# Mutating a minibinder against L-rhamnose mutarotase

The target was L-rhamnose mutarotase from Actinomycetes, an enzyme that interconverts the α and β forms of rhamnose. Its binding site combined an exposed helical face, an adjoining loop and a recess rich in aromatic side chains.

Target sequence: MGKDAVEKRARQILDSTSQKSSHRRCFLLRVKPERLDEYLDVHQAVWAEMRQALTEAGWRNYSLFVQVETGMVVGYYEAEDVAEADRAMAAKEVNTRWQAEMAQYFVQPNGGTNKVLPQYFYLP

Starting minibinder, 94 residues: SDKARLKRIRDVAKAALEDLLGDLAKKVTLVPYRDEKGGLYVAVDARALKEAVPDDDDFDALIQEIHDAIAAKLKANVDTGDIPAVVVTGNIPN

Predicted complex (target, then binder):
Amino acid sequence: MGKDAVEKRARQILDSTSQKSSHRRCFLLRVKPERLDEYLDVHQAVWAEMRQALTEAGWRNYSLFVQVETGMVVGYYEAEDVAEADRAMAAKEVNTRWQAEMAQYFVQPNGGTNKVLPQYFYLP
Amino acid sequence: SDKARLKRIRDVAKAALEDLLGDLAKKVTLVPYRDEKGGLYVAVDARALKEAVPDDDDFDALIQEIHDAIAAKLKANVDTGDIPAVVVTGNIPN
Repeated sequence: MGKDAVEKRARQILDSTSQKSSHRRCFLLRVKPERLDEYLDVHQAVWAEMRQALTEAGWRNYSLFVQVETGMVVGYYEAEDVAEADRAMAAKEVNTRWQAEMAQYFVQPNGGTNKVLPQYFYLP
Repeated sequence: SDKARLKRIRDVAKAALEDLLGDLAKKVTLVPYRDEKGGLYVAVDARALKEAVPDDDDFDALIQEIHDAIAAKLKANVDTGDIPAVVVTGNIPN
């Protein structure tokens, strides 16, 4: 019952579960705690072109949640196929500009690597 | 013109990507632009490369390599007053 054995079993469950889907994605970001207010402010006026791009790429029900004390952000969205929707977004120049402007707010100044979280439970 | 400046910057930055990444450069979105405050930038989205570099530490190192390669090529090939700041990201859009 070491940490490695527990983690291995957890990954086996996550790999085999029927409750995961190509229609939903959840991810984590870490915002600099001292810049969190600025980050939240810019999201009150997300560029119209950016909102249109997300819609055109097939992102639906896109929500961002924050733990204020830590700057931890949880992102969640739905799509017909999240892998395809993610690729479509990556190809849009407006997204590239938005990402470049958001990079200053993350703990890793170069935009860092977000972490995609596996789904293990789903109730329609 | 500013349009001509941005085109030159794009060509130089794209050459740096191609030198570093070969055919994988085609997966990278590269956008030179001037922001509302007049700052000149090259924004680079390397997210599509994550599938080829699944290890997070290796991917972070690749992000830095891309930044350094583009910055060096721009410094060497673009007029002093037109050298943009380079920002490389791999994150999901916010």

Every structure and binding verdict here came from computation, with no experiment behind it. Each candidate carried one binder mutation, made on the best design so far and compared with it.

## Arg47Lys

Binder Arg47, in helix 3, formed a salt bridge with target Asp86 and rested against Ala90. With lysine, predicted affinity was far lower. No reliable pose emerged, suggesting that positive charge alone could not replace arginine's reach and broad guanidinium group.

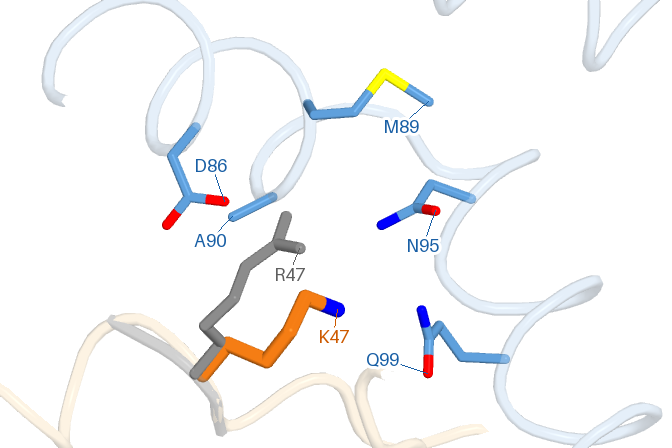
Arg47Lys on the earlier pose, with the old side chain gray, the new one orange and target residues, including Asp86 and Ala90, blue. Dashes in these pictures mark polar contacts in a single prediction; only those that persist from model to model count as bonds in the text.

## Thr29Ala

In strand 1, binder Thr29 hydrogen-bonded to the target's Ala90 backbone and touched its Thr96. Alanine underperformed severely in silico. The binder could not be placed with confidence, plausibly because both the hydroxyl and some packing surface were gone.

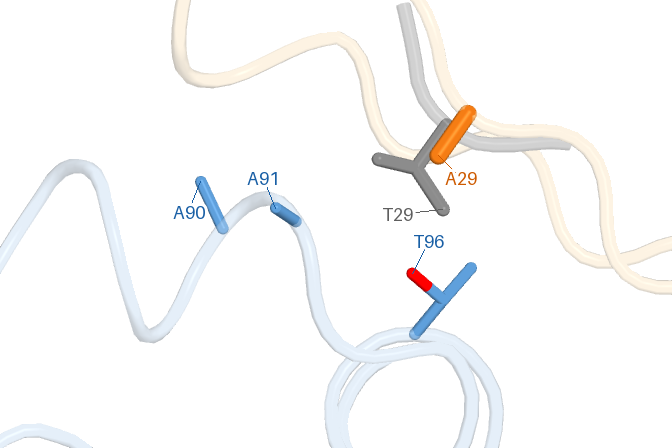
Thr29Ala on the earlier pose, beside target Ala90, Ala91 and Thr96.

## Pro93Asn

Pro93, in the binder's terminal loop, nestled against target Trp59, Met89 and Asn95, with a backbone hydrogen bond to Tyr62. Asparagine was predicted to be harmless, but was not adopted. It touched target Phe106 and bonded through its backbone to Gln99, perhaps offsetting the lost contacts, which included binder Asn94's bond to target Trp98.

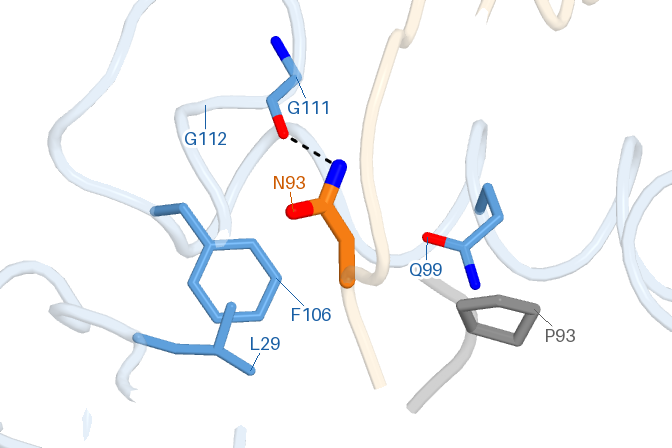
Pro93Asn on the new pose, near target Gln99 and Phe106.

## Val31Leu

Binder Val31, in strand 1, lay against the target helix at Glu93, Thr96 and Arg97. Leucine was far inferior by the score. It yielded no trustworthy pose; the longer side chain probably did not fit where strand met helix.

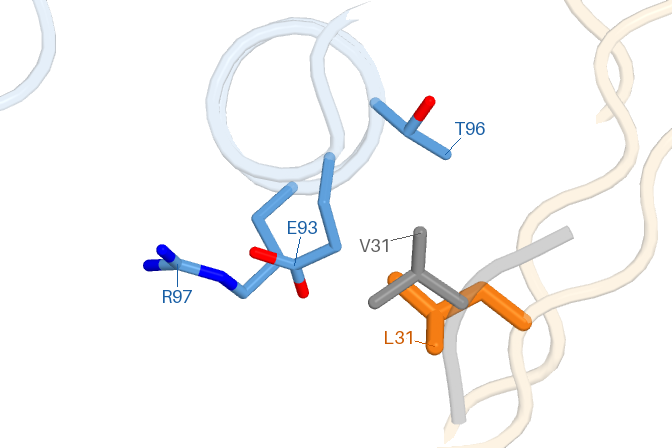
Val31Leu beside target Glu93, Thr96 and Arg97.

## Asp60Glu

From helix 4, binder Asp60 grazed target Gln108, Gly112 and Thr113. Predicted affinity was essentially unchanged, and aspartate stayed. Glutamate still only brushed Gln108 and Thr113, so its extra length apparently added little.

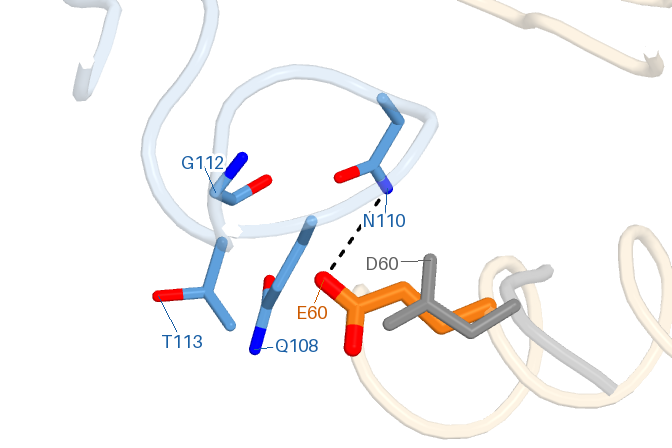
Asp60Glu near target Gln108, Gly112 and Thr113.

## Asn94Tyr

The binder's last residue, Asn94, made a backbone hydrogen bond to target Trp98. Tyrosine was predicted to be harmful. It reached target Leu29, but binder Thr29 and Asp45 lost their packing against target Thr96, and Thr29 lost its hydrogen bond. Accommodating the ring may have pulled the strands away.

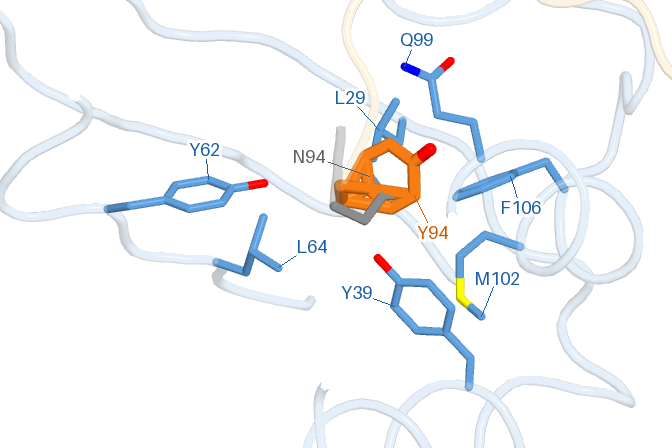
Asn94Tyr among target Leu29, Tyr39 and Phe106.

## Val88Thr

Binder Val88, in strand 3, had only glancing contact with target Asn110 and Gly111. Threonine gave much lower predicted affinity. No dependable pose resulted, which such faint contacts do not explain; the hydroxyl may have disturbed the binder's own packing.

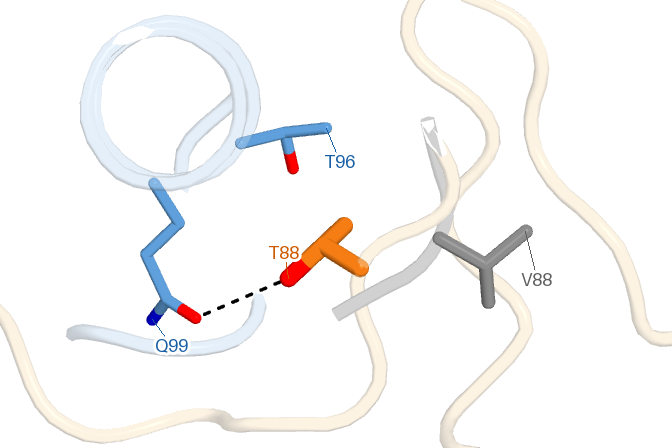
Val88Thr with target Thr96 and Gln99.

## Asp45Asn

In strand 2, binder Asp45 sat against target Thr96. Asparagine outperformed it in silico by a wide margin, and this candidate became the best design so far. The amide kept the packing and added a hydrogen bond to Thr96. The binder's loop also adjusted, trading backbone bonds to target Trp98 and Gln99 for one to Asn114. A likely reason for the gain is that a neutral amide costs less to bury than a carboxylate.

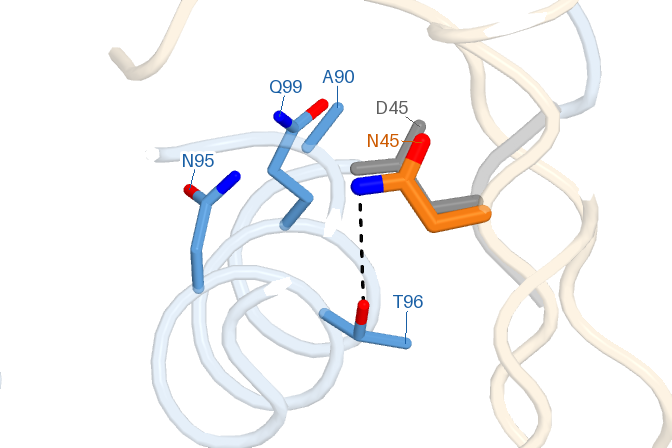
Asp45Asn beside target Ala90, Asn95, Thr96 and Gln99.

## Pro93Arg

Binder Pro93 now contacted target Leu54 as well as Trp59, Tyr62, Met89 and Asn95. Arginine was inferior by the score. The pose shifted, bringing it to target Leu29, Phe106 and Gln99, and breaking binder Thr29's hydrogen bond and binder Glu51's salt bridge. Since asparagine had been tolerated, bulk or charge was a likelier cause than the loss of proline.

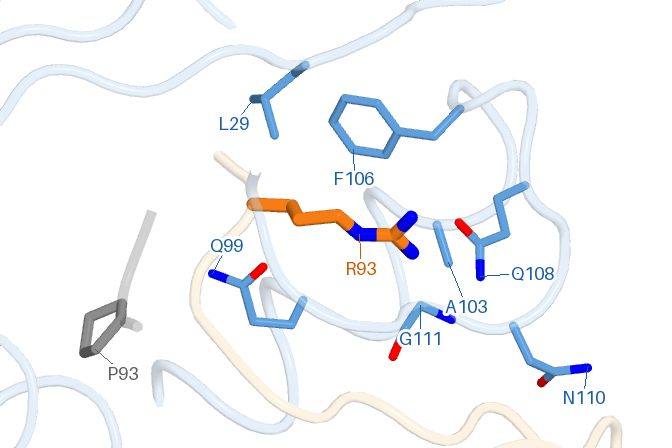
Pro93Arg on the new pose, near target Leu29, Gln99 and Phe106.

## Asp35Asn

Binder Asp35, in strand 1, had no persistent target contact. Predicted affinity was higher with asparagine, which joined Asp45Asn in the best design so far. The new side chain only skimmed target Glu101, so relief of repulsion between acidic groups seemed a better explanation than packing.

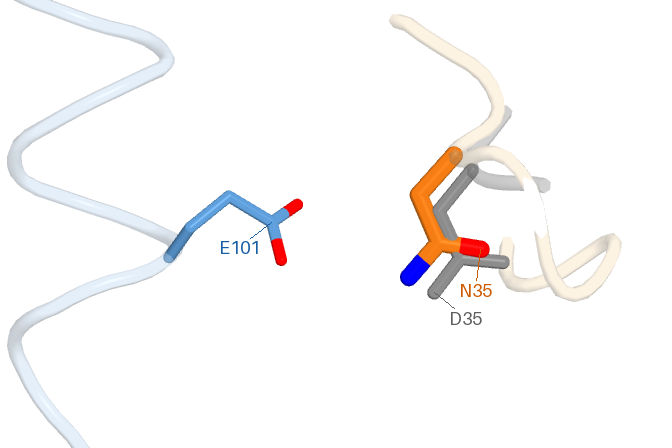
Asp35Asn near target Glu101.

## Ile92Gln

Ile92, in the binder's loop, pressed against target Phe27, Trp59 and Asn114, with a backbone bond to the last. The glutamine candidate underperformed in silico. Of those contacts, only packing against Asn114 survived, suggesting that a polar amide suited the aromatic surface poorly.

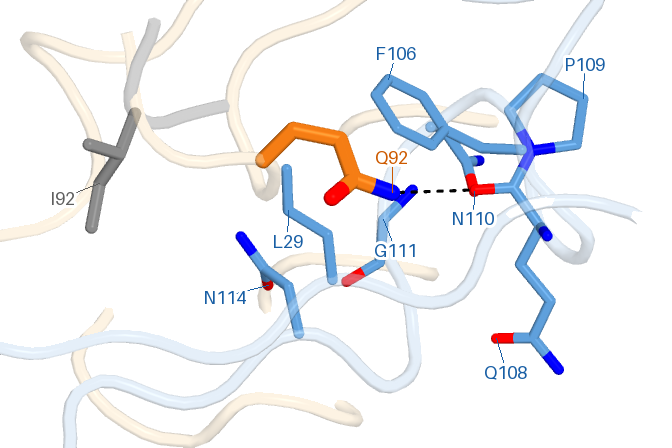
Ile92Gln on the new pose, near target Leu29, Phe106 and Asn114.

## Ala52Asp

In helix 3, binder Ala52 made no lasting contact with the target. The mutation was predicted to be harmless and was not kept. Aspartate found no partner either, which probably explained the indifference.

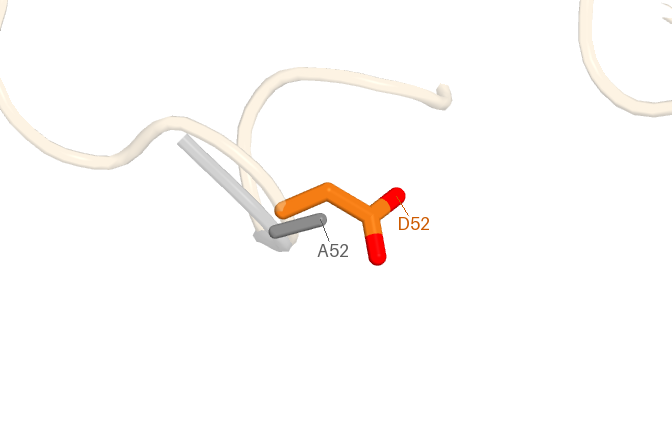
Ala52Asp, with no target residue close enough to draw.

## Glu51Asp

Binder Glu51, also in helix 3, formed a salt bridge with target Arg87. The candidate was about level by the score, so glutamate remained. Aspartate preserved the bridge, implying that either length could deliver the charge.

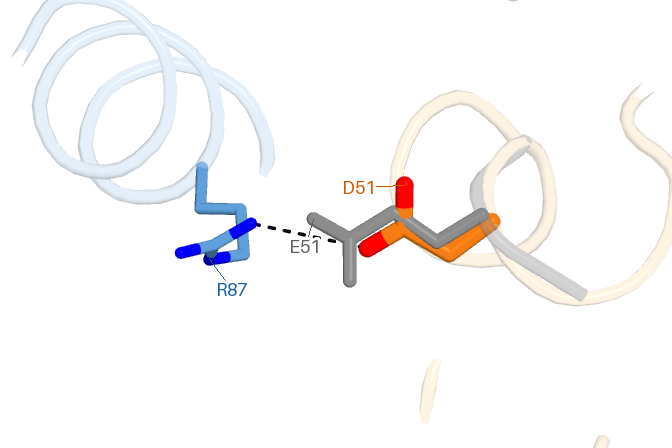
Glu51Asp beside target Arg87.

## Lys50Leu

From the same helix, binder Lys50 leaned on target Thr113. Predicted affinity held steady, and leucine was not carried forward. It had no stable target contact, and binder Phe59 also left Thr113. New packing elsewhere, against target Asp86 and Met102, may have compensated.

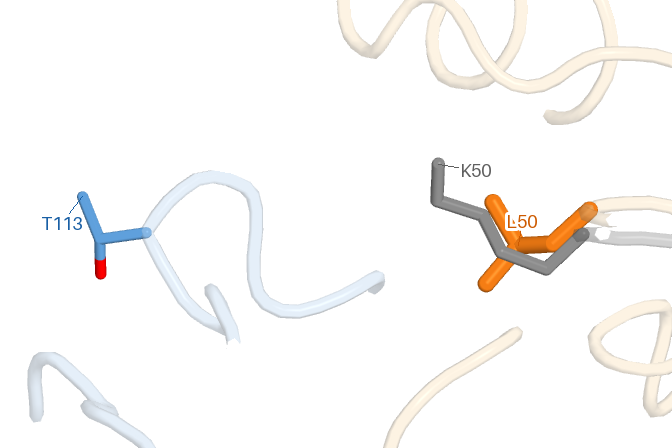
Lys50Leu near target Thr113.

## Ile63His

Binder Ile63, in helix 4, lay against Gly111 of the target loop. By the score, histidine was inferior. It contacted target Thr113 instead, while binder Thr29 lost its packing against target Glu93 and Thr96. The polar ring may have altered how the binder sat.

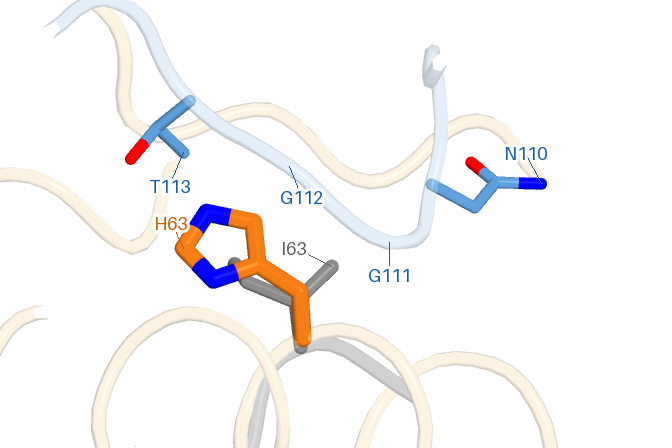
Ile63His beside target Gly111 and Thr113.

## Asn91Ala

Asn91, in the binder's loop, made a backbone hydrogen bond to target Gln99, bonded to the target's Thr113 backbone and touched its Asn114. Alanine was predicted to be very harmful. It moved to target Asp86, Ala90 and Asn95, and binder Thr29 lost its contacts. Asparagine probably held the two loops in register.

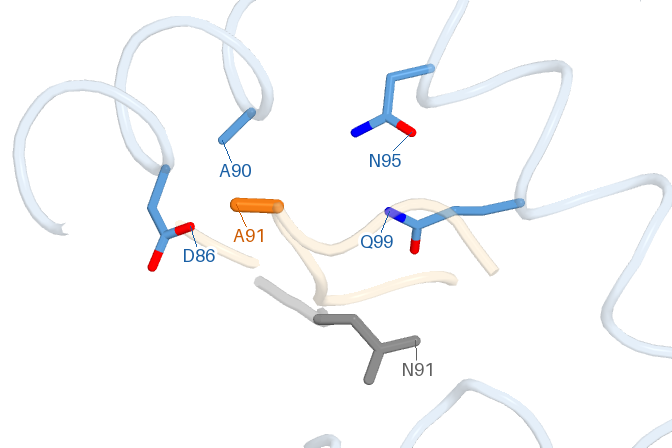
Asn91Ala on the new pose, near target Asp86, Ala90 and Asn95.

## Asp60Gln

Binder Asp60 by now rested against target Gly111. Glutamine performed about equally in silico and was set aside. It merely brushed target Pro109 and Gly112; as with glutamate, the result suggested an undemanding position at the rim.

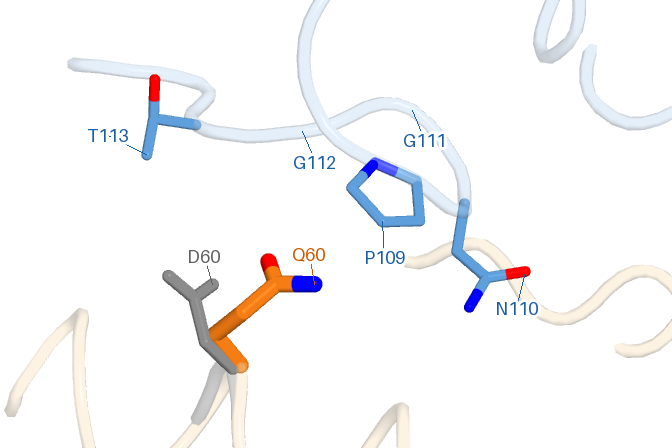
Asp60Gln near target Pro109, Gly111 and Gly112.

## Pro93Trp

Binder Pro93 still touched target Leu54, Trp59 and Met89 and bonded to Tyr62. Predicted affinity was lower with tryptophan. The ring met target Phe27, Leu29, Trp59, Asn114 and Val116, but binder Arg47 lost its salt bridge to target Asp86. Like arginine here, a bulky side chain seemed to gain local contacts at the expense of an anchor elsewhere.

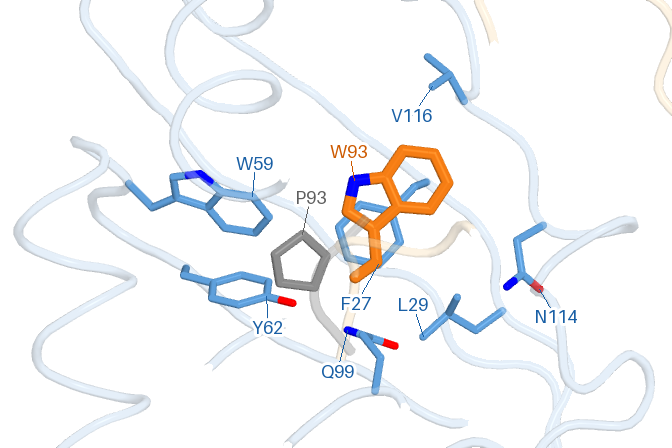
Pro93Trp among target Phe27, Leu29, Trp59 and Val116.

## The final design: Asp35Asn with Asp45Asn

The overall best design carried Asp35Asn and Asp45Asn. It was far superior to the start by the score, and its interface was predicted with confidence.

Final sequence: SDKARLKRIRDVAKAALEDLLGDLAKKVTLVPYRNEKGGLYVAVNARALKEAVPDDDDFDALIQEIHDAIAAKLKANVDTGDIPAVVVTGNIPN

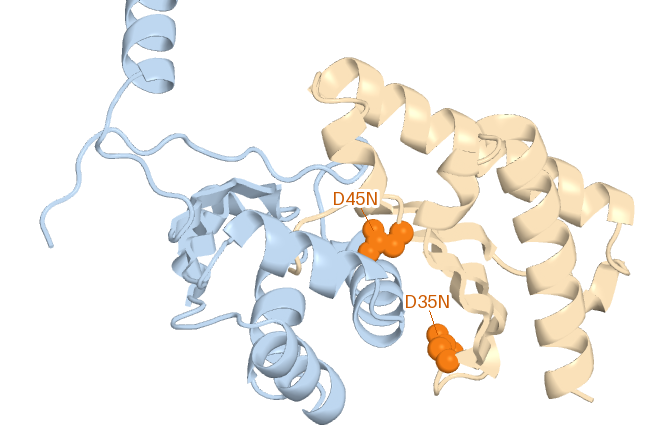
The final complex, with the target pale blue, the binder pale orange and the binder's Asn35 and Asn45 side chains as orange spheres.

## What the predictions favored

Along the target helix, the predictions favored small, β-branched side chains at binder Thr29 and Val31, and neutral amides over acids at binder positions 35 and 45. Binder Asn45 packed against target Thr96 in the final model without its earlier hydrogen bond, so removing the charge may have mattered more than that bond.

Charge was favored where it had a partner. Target Asp86 called for arginine at binder position 47, whereas target Arg87 accepted either acid at position 51. In the binder's loop, the preferred set was a hydrogen-bonding Asn91, a hydrophobic Ile92 against target Phe27 and Trp59, and a compact proline or asparagine at 93.

The changes to avoid in the binder were added bulk at 31, 93 or 94, truncation to alanine at 29 or 91, and polar replacements for Ile63, Val88 or Ile92. Binder positions 50, 52 and 60 tolerated the mutations tried, with no predicted gain.